Biochemist: The target is an anti-sigma factor antagonist from Anaerolineales: MELRTRYFNDVAILSVNGRLDAASSPEFTQMATEQMDAGYGRLVIDLKKVDFLSSAGIKALVQITQHSRQQGGDLRIANVRGQIKQVINLAGLHTVIKVYPNVVGATASYFPGPIPGP

The starting nanobody, numbered sequentially rather than by an antibody scheme, is: QVQLQESGGGLVQAGGSLRLSCAASGHSISSYVVGWFRQAPGKEREFVGAIHRRGGVASYADSVKDRFTISRDNAKNTVYLEMNNLKPEDTAVYYCAAVGGGLFELDNQNDYDYWGQGTQVTVSS

In silico complex, binder last:
């Protein structure tokens, strides 16, 4: 599993490449916790390049979301596709975590109303 | 419009320590993520570490992890790079840089808007 982190204001955007499973979930959880500790309580998890999501990965997403909410933030997931979408729907994860088609929409969800232009 | 100036570089023996300062003027350093980069002769500029706007939390490149510490003193408008257990491969010009907004990656030098002029660190064997 590889992680790429980008930032937009107080939002941290974590792009996951590979598997979210029992082997990778501890590292993923640690990275997300580090973002929250650094002041980024608003998270976007980009699943575009995730090819496998296990029950351990789902538990990690739920636990990180609960942790974020305890600090007044939240977690969004983005780019849910194909088999990953089916796994999320069967687990009912979309009933507890907000799902967006893309990172732009997930990030924008933290900023209600018109975004000031240049 | 923030202006950055590094200081504290010099010659040090291997195993020694140095503390670099990145003094900001024109704006409060608290409004910025501050990164440290370094460039050895004949090499590309590389990421050393960065400190976020809030708290004292910093991120580091693997090559300096556990040896270098970045801290922020907002009252002095200054960010510090404490370098311990220095090695000859740490020899470089060290730059501080700042980014205030927009989409960015911590280790992408092209995302940083404001740069200091650099300070030389030389580690002798």
């Amino acid at each position: 599993m590889e992680l790429r982190t980008r930032y937009f204001n107080d939002v941290a955007i974590l792009s996951v490449n590979g598997r979210l499973d029992a082997a990778s979930s501890p590292e993923f959880t640690q990275m997300a916790t580090e973002q929250m500790d650094a002041g980024y309580g608003r998270l976007v998890i980009d699943l575009k390049k995730v090819d496998f999501l296990s029950s351990a990965g789902i538990k990690a997403l739920v636990q990180i979301t609960q942790h974020s909410r305890q600090q007044g933030g939240d977690l969004r997931i983005a780019n849910v596709r194909g088999q990953i979408k089916q796994v999320i729907n069967l687990a009912g994860l979309h009933t507890v975590i907000k799902v967006y088609p893309n990172v732009v929409g997930a990030t924008a969800s933290y900023f209600p109303g018109p975004i000031p232009g240049p | 419009q923030v202006q950055l100036q590094e200081s504290g570089g010099g010659l040090v023996q291997a195993g020694g320590s140095l503390r670099l300062s990145c003094a900001a003027s024109g704006h409060s350093i608290s409004s910025y993520v501050v990164g440290w980069f370094r460039q050895a002769p004949g090499k590309e500029r590389e990421f050393v570490g960065a400190i976020h706007r809030r708290g004292g939390v910093a991120s580091y490149a693997d090559s300096v992890k556990d040896r270098f510490t970045i801290s922020r003193d907002n009252a002095k408008n200054t960010v510090y790079l404490e370098m311990n257990n220095l090695k000859p491969e740490d020899t470089a010009v060290y730059y501080c840089a700042a980014v205030g907004g927009g989409l960015f990656e911590l280790d992408n030098q092209n995302d940083y808007d404001y740069w200091g002029q650099g300070t030389q660190v030389t580690v002798s064997s």

Structural biologist: All structures and binding changes here are computed predictions, not measurements.

Biochemist: The first candidate carries L103V in the binder's CDR3, where leucine rests against target R6 and F8. What happens?

Structural biologist: It is predicted to be neutral, so the starting design remains the running best. Valine reaches the same target residues, which suggests that either aliphatic side chain can supply this contact.

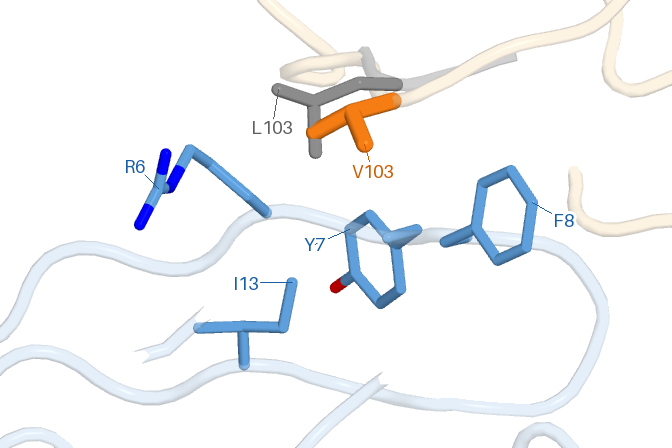
Binder L103V near target R6, Y7, F8 and I13, with the old side chain gray, the new one orange and target residues blue. Each close-up shows one of several predicted models, with close polar atoms joined by dashes; the discussion ignores those that don't recur across predictions.

Biochemist: What about R53K with F104L? Binder R53, in CDR2, grazes target N9, while F104 lies against target Y7 and pairs with its backbone.

Structural biologist: The calculation disfavors the pair. K53 has no stable contact, and L104 keeps the backbone hydrogen bond but loses the packing. Binder L103 also leaves target R6, although the binder's G102 backbone gains a bond to N9. Losing aromatic packing may matter, but neither mutation is isolated.

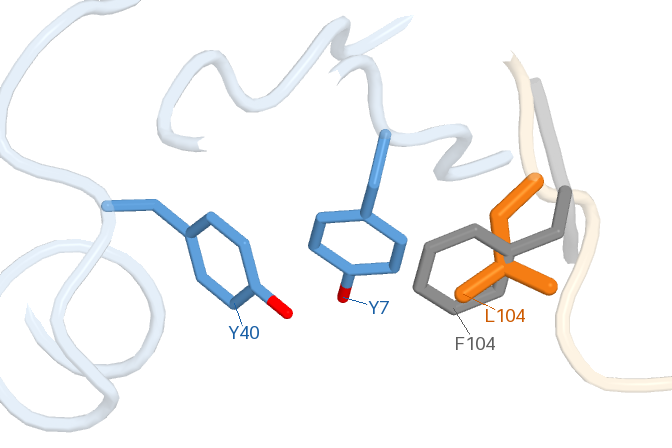
Binder F104L beside target Y7 and Y40.

Biochemist: In CDR3, G102 only brushes target Y7, F8 and N9. How does G102R fare?

Structural biologist: It is predicted to be beneficial and becomes the running best. The arginine itself just skims Y7 and F8, but binder R53 gains a hydrogen bond to N9. The benefit may therefore be indirect, through a shift in how the loops sit.

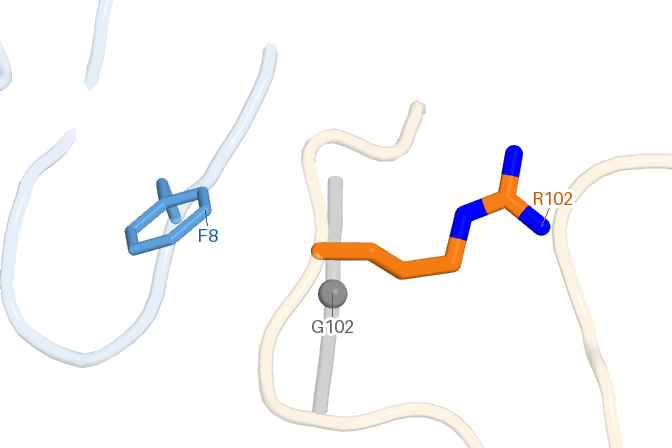
Binder G102R beside target F8.

Biochemist: Suppose that lightly engaged arginine becomes asparagine, R102N?

Structural biologist: That underperforms in silico, so R102 stays. Asparagine makes the same glancing contacts, while binder R53 now bonds to the backbone of target N9 instead of its side chain. That switch might contribute, but the contacts at 102 don't explain the difference.

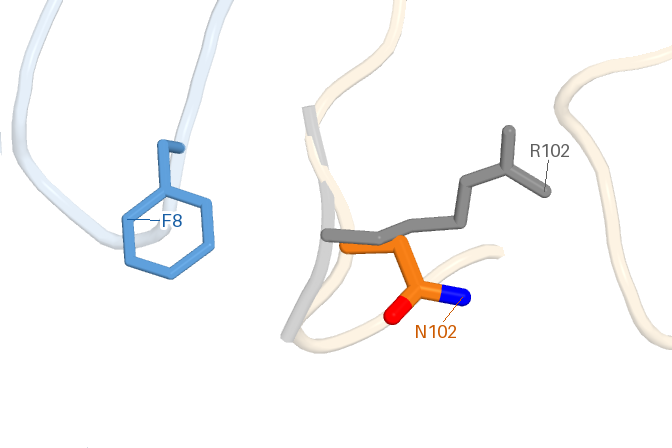
Binder R102N beside target F8.

Biochemist: H52 in CDR2 nestles against target Y7, A38 and Y40, and hydrogen-bonds to Y40. What does H52I do?

Structural biologist: It is predicted to destabilize the complex greatly and is dropped. The binder can't be placed reliably, so there are no new contacts to interpret. Isoleucine lacks both the flat ring and the hydrogen-bonding nitrogens, a plausible cause.

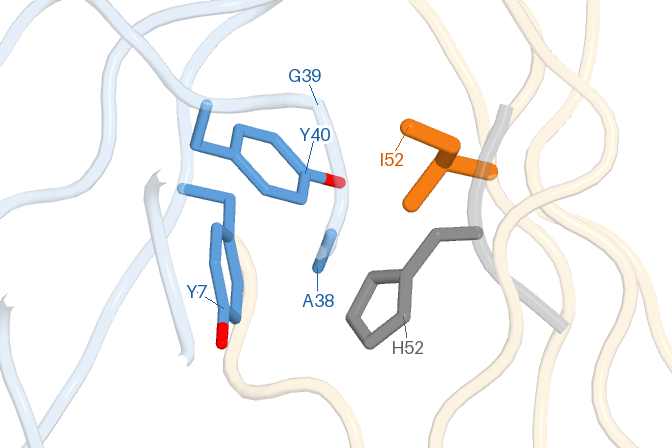
Binder H52I with target Y7, A38, G39 and Y40.

Biochemist: And H52V, putting a smaller side chain among those same target residues?

Structural biologist: The calculation strongly disfavors it too, again without a trustworthy binding geometry. H52 stays, and hydrophobic character alone seems a poor substitute for it.

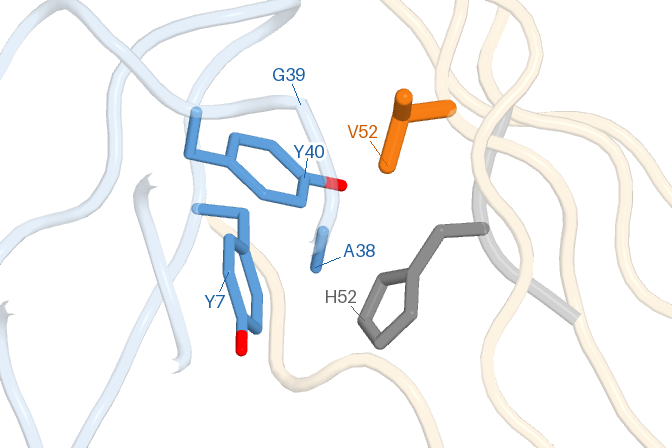
Binder H52V with target Y7, A38, G39 and Y40.

Biochemist: G100 in CDR3 has no persistent contact with the target. What comes of G100S?

Structural biologist: The prediction is essentially unchanged, and the running best keeps glycine. Serine comes just within reach of target N9, probably too lightly to matter.

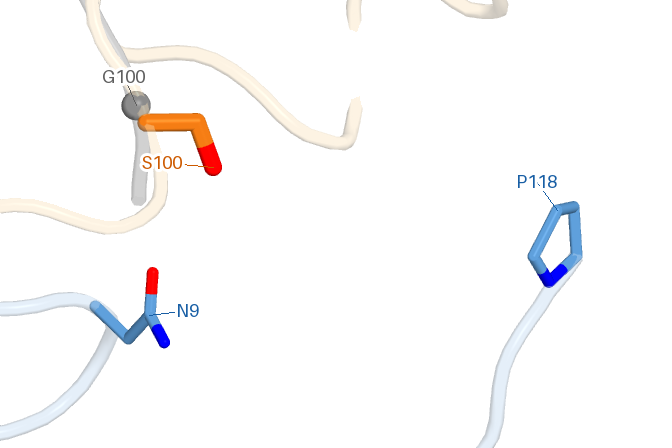
Binder G100S with target N9 and P118.

Biochemist: E105 in CDR3 lies against target R4 and R6 and forms a salt bridge with R4. How about E105D?

Structural biologist: It is predicted to be strongly deleterious, so glutamate stays. Aspartate retains the salt bridge and the R6 contact but no longer packs against R4. With the charge unchanged, the likely issue is reach: glutamate's extra methylene may allow a better fit along the arginine.

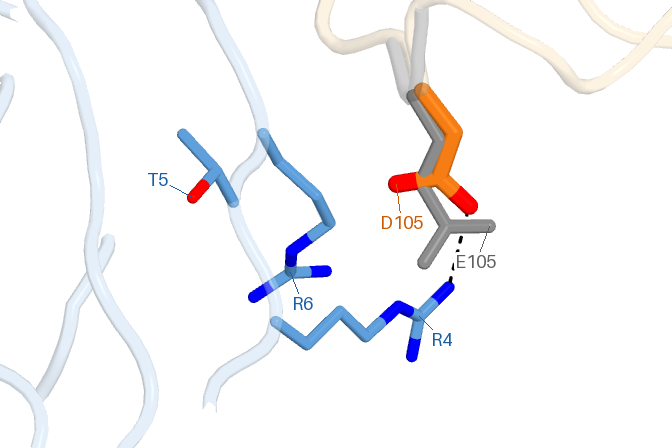
Binder E105D beside target R4, T5 and R6.

Biochemist: Next is L103W, replacing the binder leucine that sits on target R6 and F8. What is the result?

Structural biologist: It is predicted to stabilize the complex and is carried forward. Tryptophan contacts target F8, I13, V103, V104, T107, I115 and P118, and hydrogen-bonds to the backbone of target P116. The R6 contact goes, as does binder R53's bond to target N9. The large indole apparently more than compensates, covering a mostly hydrophobic patch that leucine and valine cannot span and offering its NH to a carbonyl.

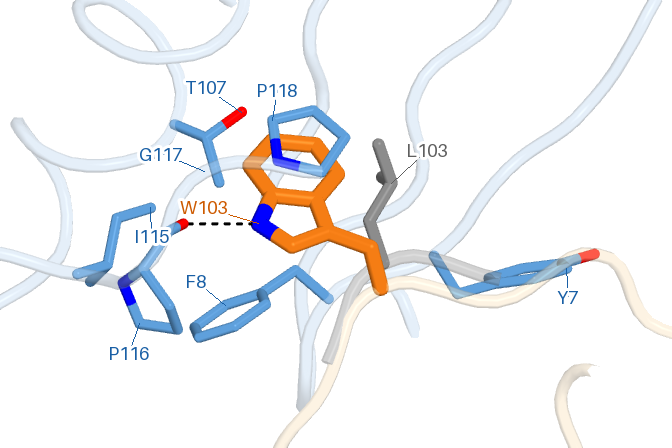
Binder L103W among target Y7, F8, T107, I115, P116, G117 and P118.

Biochemist: Now W103L comes with F104Y. Binder W103 occupies that patch, and F104 has its packing and backbone bond with target Y7.

Structural biologist: This candidate underperforms by a wide margin in silico and is set aside. L103 falls back to target R6 and F8. Y104 keeps the Y7 interactions and adds a hydrogen bond to target Y40. Given the previous candidate, losing tryptophan probably accounts for some of the drop; tyrosine doesn't rescue it and may carry its own cost.

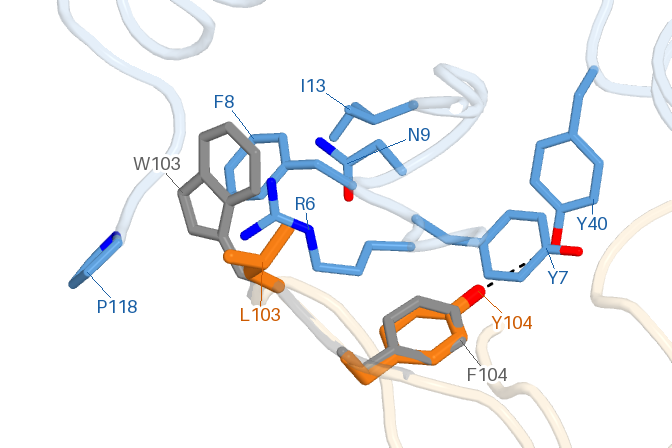
Binder W103L and F104Y with target R6, Y7, F8, N9, I13, Y40 and P118.

Biochemist: What of E105D with D107W? In the running best, both CDR3 residues form salt bridges with target R4, and E105 also leans on target R6.

Structural biologist: The combination is predicted to be deleterious and isn't kept. D105 holds its salt bridge but loses R6, and W107 finds no lasting contact. Removing an acid near R4 could hurt, although E105D was unfavorable alone, so D107W can't be assigned a share.

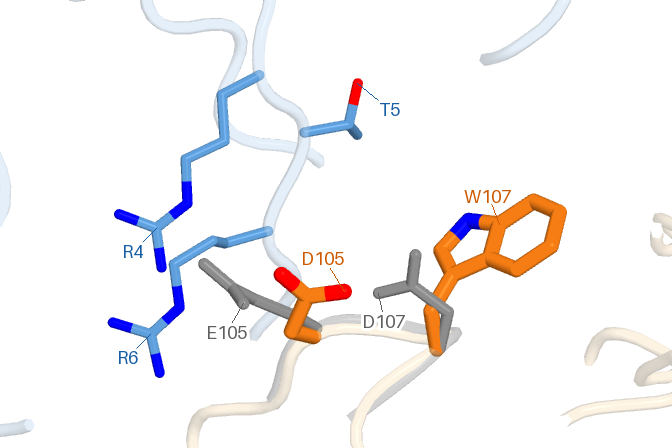
Binder E105D and D107W with target R4, T5 and R6.

Biochemist: Another CDR3 pair is R102G and Q109E. R102 skims target Y7, F8 and N9, and Q109 has no regular partner on the target.

Structural biologist: This pair outperforms the running best in silico, and both mutations are adopted. The G102 backbone hydrogen-bonds to the backbone and side chain of N9, while E109 remains unengaged. Binder V57 gains target D37, binder G101 loses its backbone bond to N9, and W103 loses target V104. With tryptophan in place, glycine's flexibility may let the loop settle against N9, though the added negative charge could also contribute.

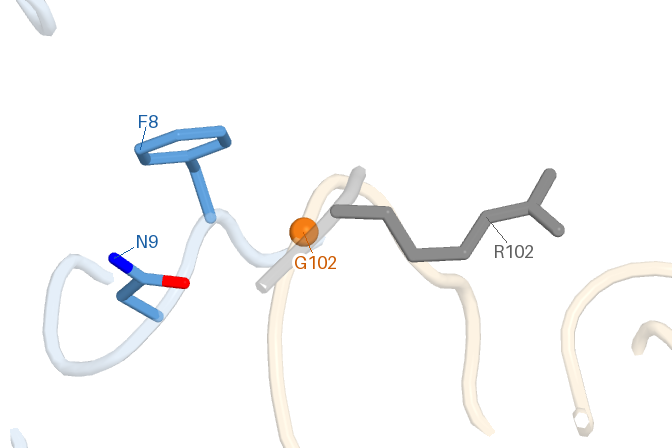
Binder R102G beside target F8 and N9.

Biochemist: How do V57S and W103L do together? V57 in CDR2 touches D37 and A38 on a target helix, and W103 covers the patch around target F8.

Structural biologist: They are heavily disfavored by the calculation, and neither is retained. S57 touches only A38, L103 touches only target R6, and binder G102 loses its bonds to target N9. This fits the idea that tryptophan also steadies the neighboring backbone, but serine's effect can't be separated.

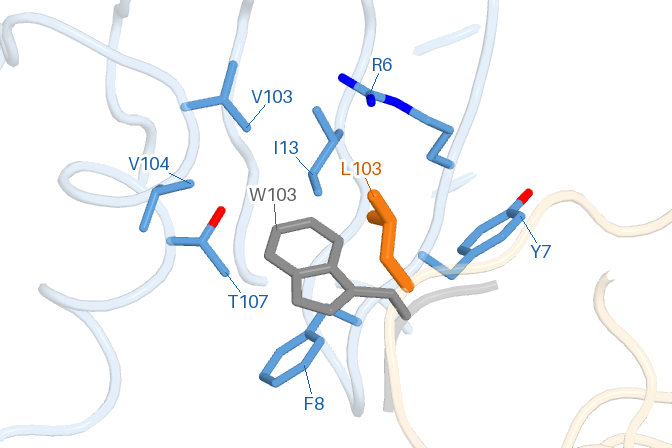
Binder W103L with target R6, Y7, F8, I13, V103, V104 and T107.

Biochemist: Binder R53 now makes only faint contact with target N9 and Y40. What does R53Y give?

Structural biologist: It is predicted to destabilize the complex, so arginine stays. Tyrosine does pack against Y40, so the contacts don't explain the loss. Arginine's charge or flexibility might be useful here.

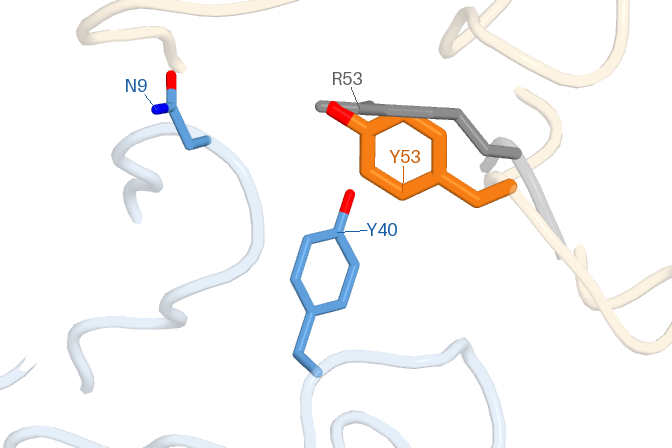
Binder R53Y beside target N9 and Y40.

Biochemist: And G102S, at the binder glycine whose backbone bonds to target N9?

Structural biologist: It underperforms in silico, leaving glycine in place. Serine loses those bonds and merely grazes target Y7, F8 and N9. Binder W103 regains target V104, while V57 loses target D37. In this setting, even a small side chain may hinder the backbone geometry that pairs with N9.

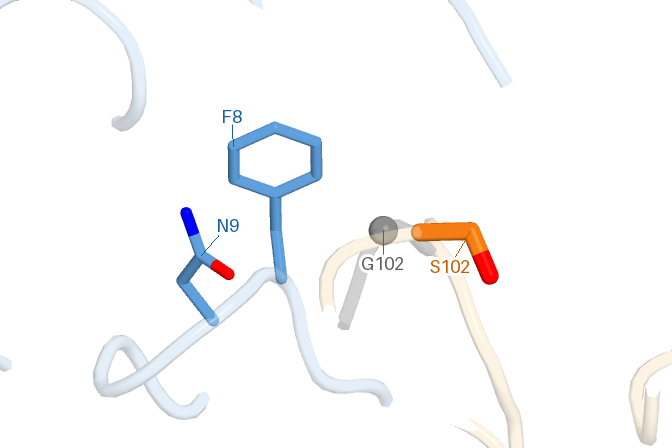
Binder G102S beside target F8 and N9.

Biochemist: What does H52I do in the current running best? The histidine still contacts target Y7, A38 and Y40, with its bond to Y40.

Structural biologist: It is again predicted to be highly deleterious and is discarded. This time there is an interpretable structure: isoleucine touches A38 and Y40 but lacks the Y7 contact and the hydrogen bond. That supports a need for histidine's combination of shape and polarity.

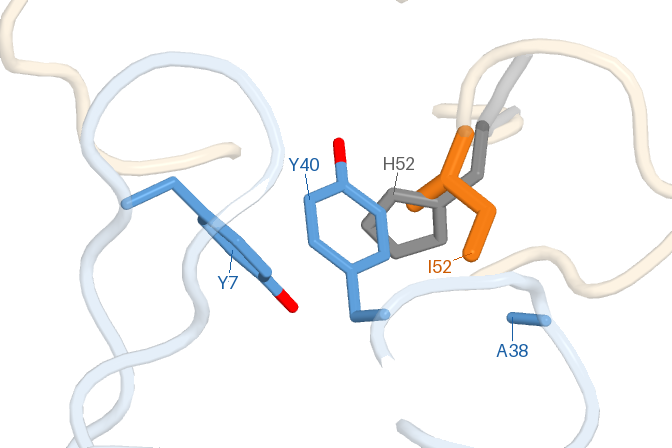
Binder H52I with target Y7, A38 and Y40.

Biochemist: Consider H52N with F104R, changing that same histidine and the binder phenylalanine that lies along target Y7.

Structural biologist: The calculation disfavors this sharply, and the running best stands. N52 touches target Y40 and bonds to the backbone of target A38. R104 preserves the Y7 interactions and bonds to the backbone of target N9. Binder W103 gains target V104, but V57 loses target D37 and A38, and E105 loses target R6. The new hydrogen bonds apparently don't repay what is lost, though either mutation could be responsible.

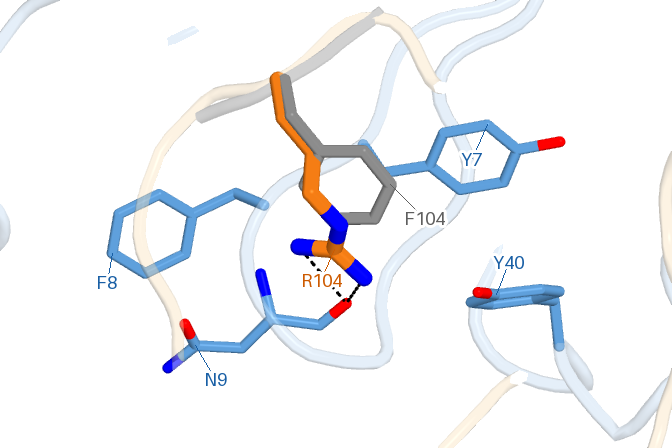
Binder F104R with target Y7, F8, N9 and Y40.

Biochemist: What about V57F, where the binder's valine meets target D37 and A38?

Structural biologist: It comes out neutral in the calculation, so valine stays. Phenylalanine contacts the same residues, suggesting that the extra bulk finds nothing more to engage.

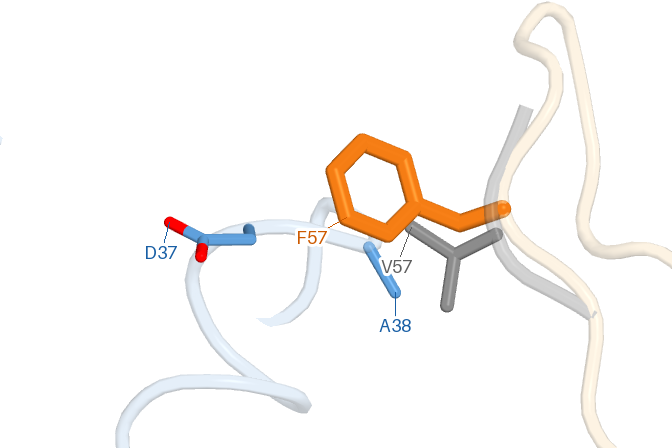
Binder V57F beside target D37 and A38.

Biochemist: Which design is best overall?

Structural biologist: It is the candidate that introduced R102G and Q109E: QVQLQESGGGLVQAGGSLRLSCAASGHSISSYVVGWFRQAPGKEREFVGAIHRRGGVASYADSVKDRFTISRDNAKNTVYLEMNNLKPEDTAVYYCAAVGGGWFELDNENDYDYWGQGTQVTVSS

Because position 102 has returned to glycine, it differs from the start only by L103W and Q109E. It far outperforms the starting design in silico, and its interface is predicted with confidence.

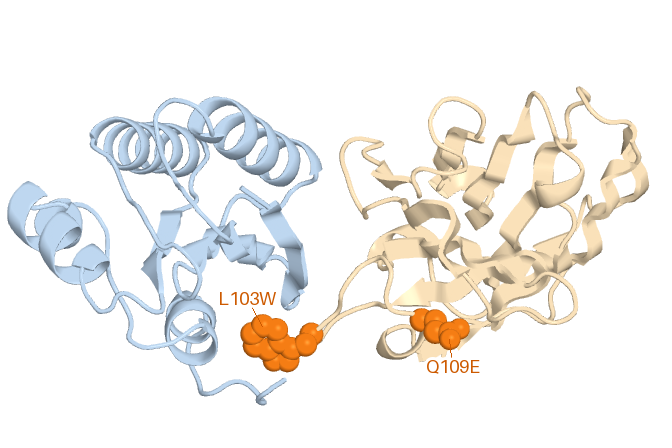
The whole final complex, with the target pale blue, the binder pale orange and the side chains changed by L103W and Q109E as orange spheres.

Biochemist: So what does this target want from a binder?

Structural biologist: The predictions favor a CDR3 that runs along the target's strand from R4 to F8. Binder position 103 prefers tryptophan, which reaches the hydrophobic patch around target F8, I13 and I115 and bonds to the P116 backbone. Alongside it, glycine at 102 allows backbone pairing with target N9, although arginine was favored while 103 was leucine. Binder F104 pairs with the backbone of target Y7 and, with L106, packs against that residue. Position 105 prefers glutamate, apparently for its length as well as its charge opposite target R4 and R6.

In CDR2, the predictions favor histidine at 52 for packing and hydrogen bonding at target Y40, and arginine over tyrosine at 53. Binder R54 rests on target G39, and position 57 accepts valine or phenylalanine against the target helix. Binder E109 is retained, but its own contribution is unknown.

The calculations argue against branched aliphatic residues at 52, shrinking W103 to leucine, shortening E105, and serine or asparagine at 102. Replacements for F104 appear only in disfavored pairs, so keeping it is the cautious choice.